# Substitutions in a minibinder against an archaeal Roadblock/LAMTOR2 protein

The target was a Roadblock/LAMTOR2 domain-containing protein from Archaea.

Target sequence: MRGEIVSEIASVEGVLWSAITSNEGFVEEVRGAPAKFLESTASLLPTMIESVGPILSNVNLGEQNMVTIIGENGSIAISRINLQYSLVTQMDEGANLGLIRRFMSESVDRLRPIMN

Starting minibinder sequence: MPKVPVTIRPVESDDPDQPGPYAELDVDVDPSGKDPPIRVIIDGVPELTPEKRADLREAADIAAPYLRELRAIMRGE

Here is the predicted structure of the unmutated complex.
């Protein structure tokens, strides 16, 4: 179930990989071609989320937080599933960011009731 | 925590692919001038009050070393 949801995101054109990551830096599900980026990203993002998360909660009035980091070689989008898990998607510079963000938003809604 | 230059803009958007309101940050994680700021979009910020600006300012300072490292990872460094 979780793997199929992540696989749908990873199948979108321009997506390099998508994954469910934990606050402790573990990758619970991954699809696509993450190569070495996944391990480095997985260890980095939980610390960043823990450090800035409470602050971002003060500014967010919606049910779902999505943060998109736009770089020269593509983008990374991060969406909270719950307090323990996040959905992370890396895409190349040619990707349709709007479509991928919609897929991620829908996927988080599907994941939230089945994740602890 | 060292401060980094940051620009924080509220964005109103009717684009269904990136609907507003959201906050757009340009975080200059390496002010030595070699690289441009890193752009961060934070969804769901309907009103950018002075309090929320201060919070985003603080978040940018905290996140800057992580954003710098993330950019290095995305570049394959």
């Amino acid at each position: 179930m979780r793997g199929e949801i992540v696989s749908e995101i990873a199948s979108v054109e321009g997506v390099l990989w998508s994954a469910i990551t934990s606050n402790e830096g573990f990758v619970e599900e991954v699809r696509g071609a993450p190569a070495k980026f996944l391990e480095s990203t997985a260890s980095l993002l939980p610390t960043m989320i823990e450090s800035v998360g409470p602050i971002l909660s003060n500014v967010n009035l919606g049910e779902q937080n999505m943060v998109t980091i736009i770089g020269e070689n593509g983008s990374i989008a991060i969406s909270r599933i719950n307090l323990q898990y996040s959905l992370v998607t890396q895409m190349d510079e040619g990707a349709n960011l709007g479509l991928i963000r919609r897929f991620m938003s829908e996927s988080v809604d599907r994941l939230r009731p089945i994740m602890n | 925590m060292p401060k980094v230059p940051v620009t924080i803009r509220p964005v109103e958007s009717d684009d269904p692919d990136q609907p507003g309101p959201y906050a757009e940050l340009d975080v200059d994680v390496d002010p030595s001038g070699k690289d441009p700021p890193i752009r961060v979009i934070i969804d769901g910020v309907p009103e950018l009050t002075p309090e929320k600006r201060a919070d985003l300012r603080e978040a940018a300072d905290i996140a800057a070393p992580y954003l710098r490292e993330l950019r290095a990872i995305m570049r394959g460094e």

Every structure and every judgment of binding below came from computational prediction rather than measurement.

## The third strand and the middle of the helix

The first mutant, Val40His, was predicted to bind much more weakly than the starting design. Val40, in the binder's third strand, had only grazed target Val67, Thr68 and Ile69, whereas histidine pressed against Ile69. Its neighbors, binder Arg39 and Ile41, formed backbone hydrogen bonds with the target strand, and a bulky polar ring probably fitted poorly beside this pairing.

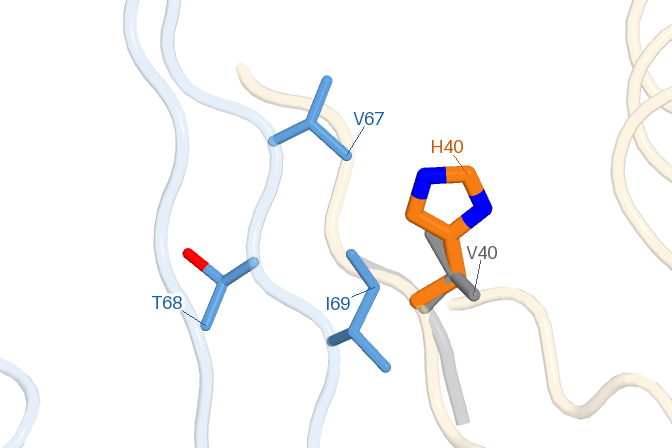
Binder Val40His is shown beside target Val67, Thr68 and Ile69, with the old side chain gray, the new one orange and target residues blue. Dashes in these pictures mark polar contacts in a single prediction; the text goes by what most predictions agree on, which may be fewer bonds.

Ala59Lys, in the binder's helix, was predicted to be tolerated. Alanine had rested on target Val52, while the longer lysine reached Ile55 and Asn58. Binder Gly44, Pro46 and Lys52 lost contacts with target Leu61 and Val59, perhaps offsetting gains by binder Ile42, Tyr66 and Glu69. The starting sequence remained the working design.

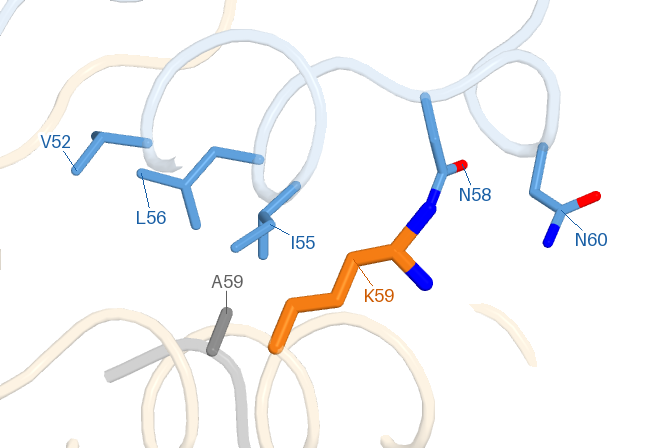
Binder Ala59Lys is shown with target Val52, Ile55, Leu56, Asn58 and Asn60.

## The loop around residue 17 and the strand pairing

Pro16Ala left predicted binding essentially unchanged and was not kept. Both residues merely brushed target Arg102, suggesting that this binder loop depended little on the proline ring.

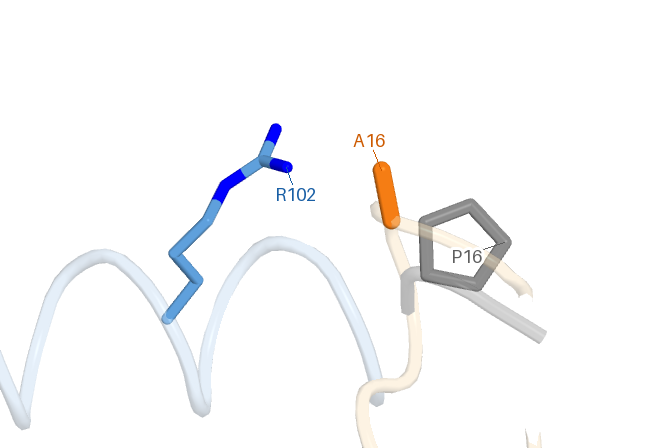
Binder Pro16Ala is shown near target Arg102.

The double mutant Val40Lys/Gly44Lys was computed to be highly unfavorable. Binder Val40 had lain close to the target strand, and Gly44 had formed a backbone hydrogen bond with target Leu61. The mutant could not be placed reliably on the target, so its contacts were unknown. Long, charged side chains may have disrupted the strand pairing, but neither lysine could be blamed individually.

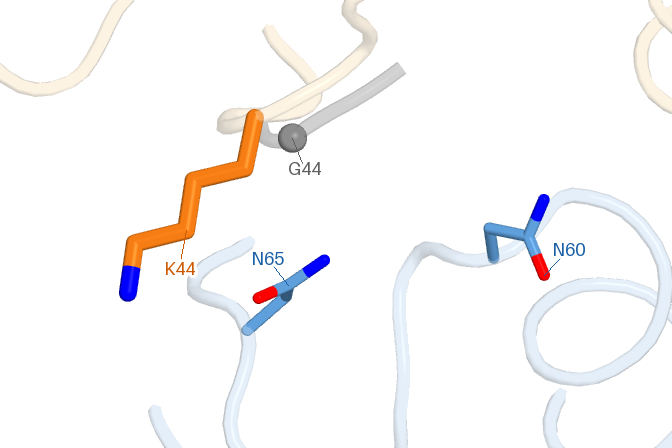
Binder Gly44Lys is shown with target Asn60 and Asn65.

Asp17Tyr was predicted to be neutral and was set aside. In the binder's loop, aspartate had touched target Gly98 and formed a salt bridge with Arg102. Tyrosine lay against Gly98, Leu99 and Arg102, so the added surface may simply have compensated for the lost charge pair.

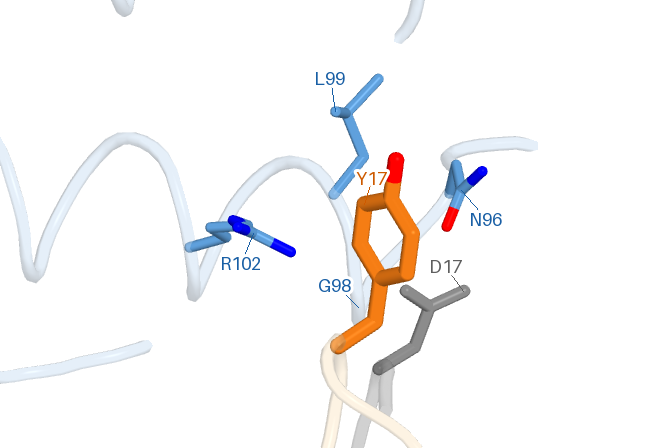
Binder Asp17Tyr is shown with target Asn96, Gly98, Leu99 and Arg102.

Predicted binding was weaker for Arg39Gly/Asp43Met, both in the third strand. Glycine kept the backbone hydrogen bond to target Ile70 but lacked the side chain that had covered that residue. Methionine touched target Arg101, without the aspartate's salt bridge to it or the backbone bond to Met66. Either substitution could have accounted for the decline.

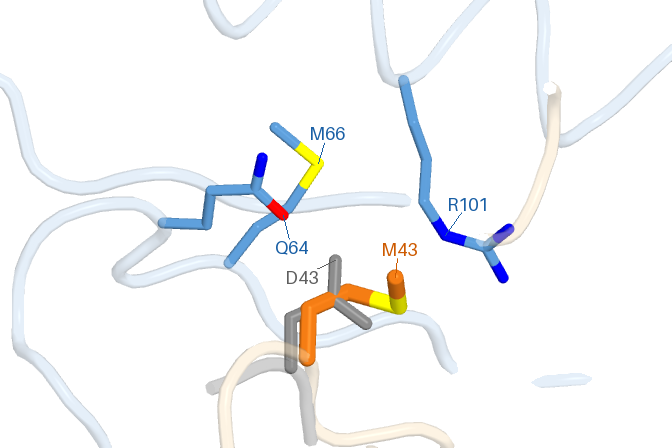
Binder Asp43Met is shown with target Gln64, Met66 and Arg101.

Val40Gln was also expected to hurt. Like valine, glutamine only skimmed target Val67, Thr68 and Ile69, but elsewhere binder Asp17, Gln18 and Met74 lost contacts with target Gly98, Arg101 and Gly74, respectively. The local contacts did not explain the result, although valine's compact, branched shape generally suits a strand well.

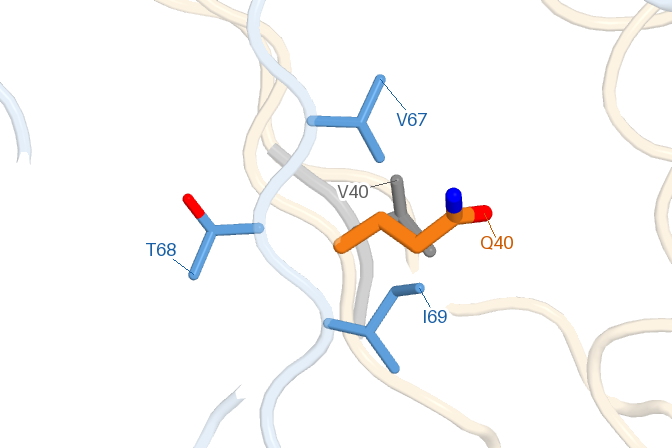
Binder Val40Gln is shown beside target Val67, Thr68 and Ile69.

## The helix end and the strand's flanks

Arg75Phe, at the end of the binder's helix, was computed to make no appreciable difference. The salt bridge with target Glu72 gave way to ring contacts with Gly71 and Gly74 and a backbone hydrogen bond to Asn73. The exchange appeared to be an even one, and the working design kept its arginine.

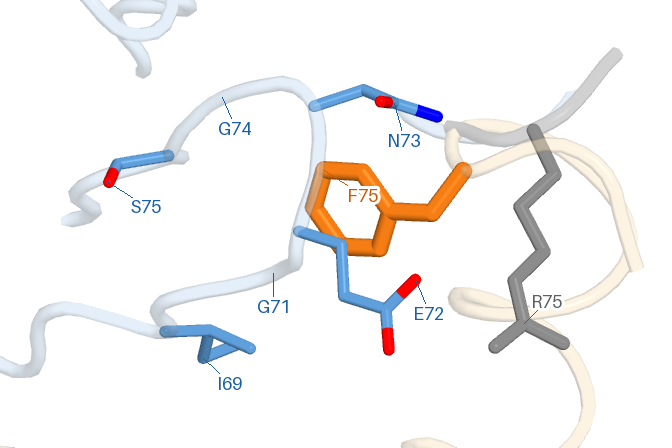
Binder Arg75Phe is shown with target Ile69 and the stretch from Gly71 to Ser75.

Val40Leu/Asp43Phe was predicted to be damaging. Leucine leaned on target Ile69, which valine had hardly reached. Phenylalanine covered target Met66 and Arg101, but the backbone bond and salt bridge made by Asp43 disappeared. The two effects could not be separated, although the result fitted the earlier mutants that enlarged residue 40 or removed Asp43.

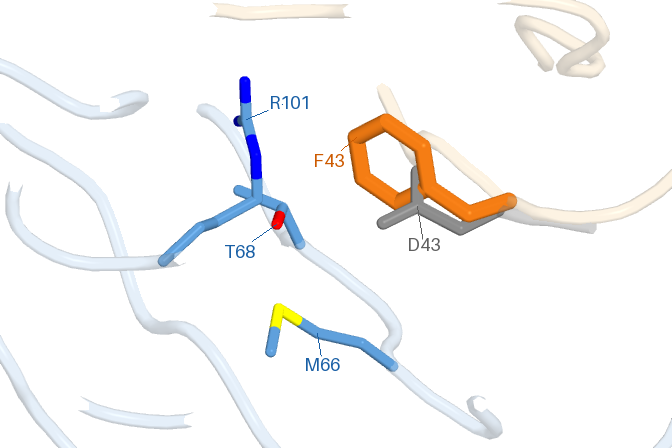
Binder Asp43Phe is shown with target Met66, Thr68 and Arg101.

With Pro46Lys, predicted binding stayed about the same, and the substitution was not retained. Proline, in the loop after the third strand, had rested against target Leu61, whereas lysine found no lasting partner. Binder Gly44 also lost its bond to Leu61, while binder Ile42 gained contact with target Leu56. The hold on Leu61 therefore seemed dispensable.

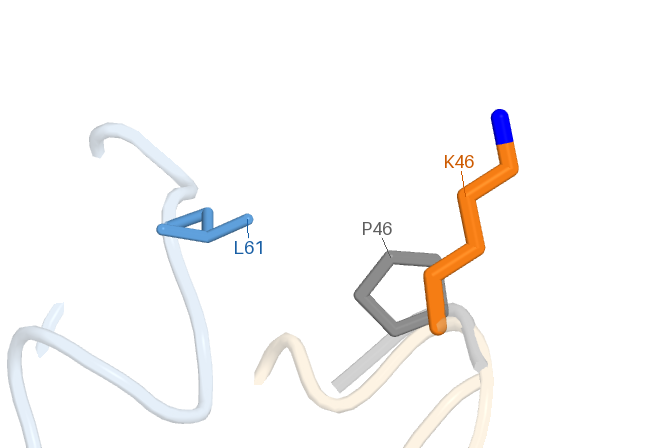
Binder Pro46Lys is shown near target Leu61.

Met74Gln was predicted to be advantageous and became the working design. Near the end of the binder's helix, methionine had lain against target Gly74, Ser75 and Ile76. Glutamine made only glancing contact with target Phe37 and Gln90, and binder Ile42 now met target Val67. The contacts offered no clear explanation, though a polar amide may have suited this edge of the interface better.

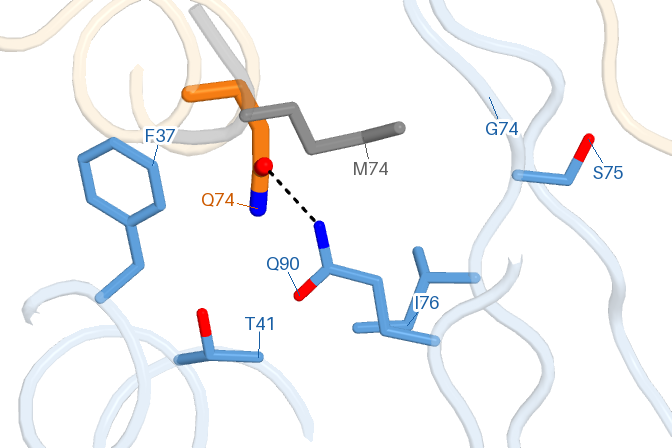
Binder Met74Gln is shown with target Phe37, Thr41, Gly74, Ser75, Ile76 and Gln90.

## The surface around target Arg101 and Arg102

Gln18Phe/Tyr22Gln gave stronger predicted binding, and both substitutions were carried forward. Binder Gln18 had by then been only loosely in touch with target Arg101, whereas phenylalanine settled against Met66, Gly98, Arg101 and Arg102. In the binder's second strand, Tyr22 had made no persistent contact, and glutamine just reached Arg101. Binder Asp17 also gained contact with target Leu99. An aromatic ring can cover both methionine and the hydrocarbon stems of arginines, which made Phe18 a plausible contributor, but it was not tested alone.

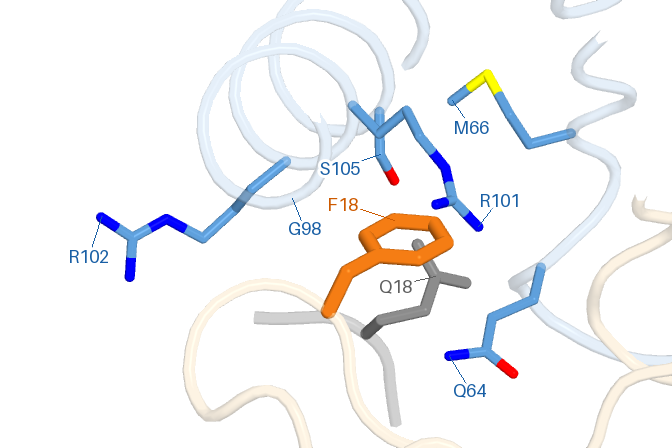
Binder Gln18Phe is shown with target Gln64, Met66, Gly98, Arg101, Arg102 and Ser105.

Asp17Tyr, repeated on this background, was computed to be favorable and joined the working design. Aspartate had contacted target Gly98 and Leu99 and paired with Arg102. Tyrosine gave up the salt bridge but spread across all of these residues and Asn96. Because the same substitution had been neutral earlier, its value apparently depended on the intervening changes, perhaps because neighboring Phe18 helped position the loop.

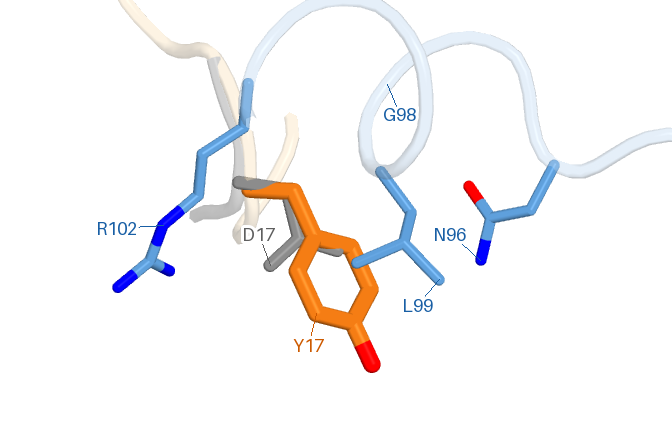
Binder Asp17Tyr is shown with target Asn96, Gly98, Leu99 and Arg102.

## The helix face and the second strand

Glu69Asn was predicted to be tolerated, with no gain to carry forward. Both side chains at this position in the binder's helix lay against target Leu44, so the contact seemed to need neither the charge nor the full length of glutamate.

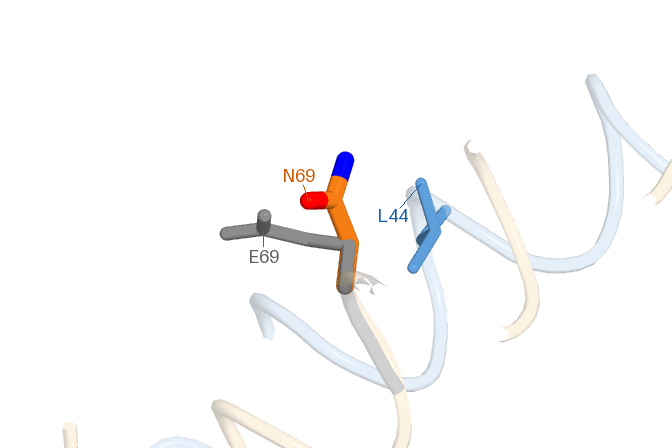
Binder Glu69Asn is shown against target Leu44.

For Ala63Arg, predicted binding was far weaker. Alanine, in the middle of the binder's helix, had sat at the margin of target Val52. Arginine extended to Thr47 and Ser51 and formed a hydrogen bond with the latter. Meanwhile binder Tyr17 left target Asn96, Gly98 and Leu99 for Glu106. The large side chain may have wedged between the helices and shifted the binder, at a cost that its new contacts did not repay.

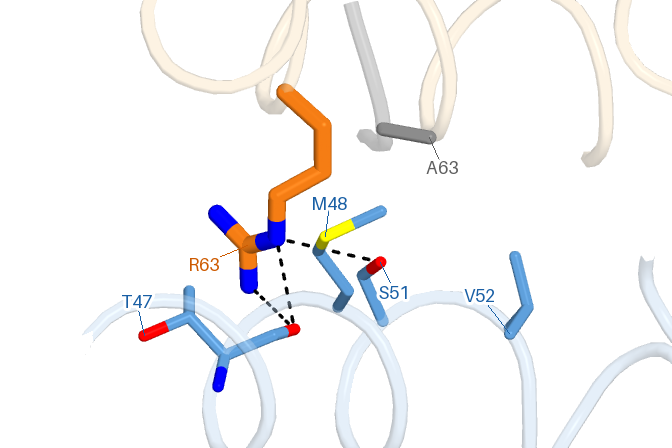
Binder Ala63Arg is shown with target Thr47, Met48, Ser51 and Val52.

Gln22His was expected to hurt severely. Glutamine had made only light contact with target Arg101, and histidine held no stable contact at all. Binder Tyr17 again lost target Asn96, Gly98 and Leu99, although binder Ala59, Ala63 and Leu67 gained contacts with target Val52 or Met48. The small local change hardly explained so large an effect, and residue 22 may have acted indirectly by supporting the loop.

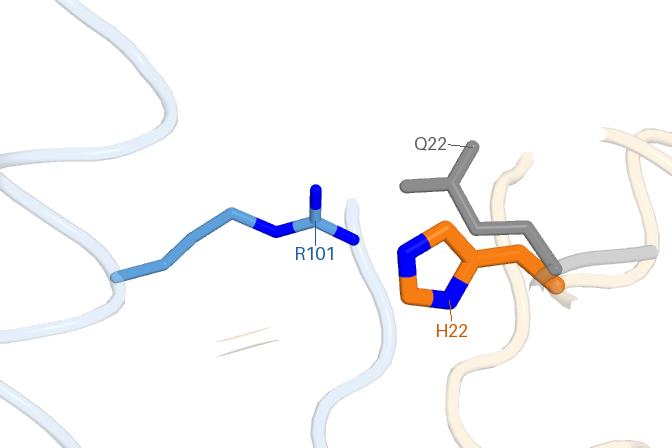
Binder Gln22His is shown near target Arg101.

## What the target wants from a binder

The best design was Asp17Tyr/Gln18Phe/Tyr22Gln/Met74Gln. Its predicted binding was much stronger than that of the starting design, and its interface was modelled with confidence.

Final minibinder sequence: MPKVPVTIRPVESDDPYFPGPQAELDVDVDPSGKDPPIRVIIDGVPELTPEKRADLREAADIAAPYLRELRAIQRGE

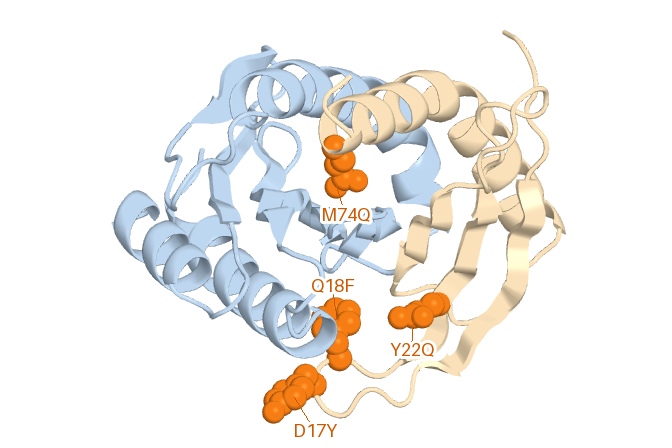
The whole final complex is shown with the target pale blue, the binder pale orange and the side chains that differ from the start as orange spheres.

The predictions favored a binder that engaged a target strand and the helical surfaces on either side. At the center, binder Arg39, Ile41 and Asp43 paired through their backbones with target Ile70, Thr68 and Met66. Small, branched Val40 was preferred to every replacement tried. Asp43, with its salt bridge to target Arg101, seemed worth keeping, although it was only replaced in double mutants.

On one side, the binder's helix laid Leu56, Ile62, Tyr66, Leu67, Leu70 and Ile73 along a largely nonpolar surface that included target Phe37, Leu44, Met48, Val52 and Val59. These binder residues were never varied, so only the modelled contacts supported their role. Alanine was strongly favored over arginine at position 63, and glutamine over methionine at 74, while positions 59, 69 and 75 accepted the alternatives tried.

On the other side, the predictions favored aromatic Tyr17 and Phe18, accompanied by Gln22, over target Met66 and the surface from Asn96 to Ser105. They disfavored larger side chains at binder position 40, a long charged one at 63 and histidine at 22, as well as changes that drew Tyr17 away from target Gly98 and Leu99.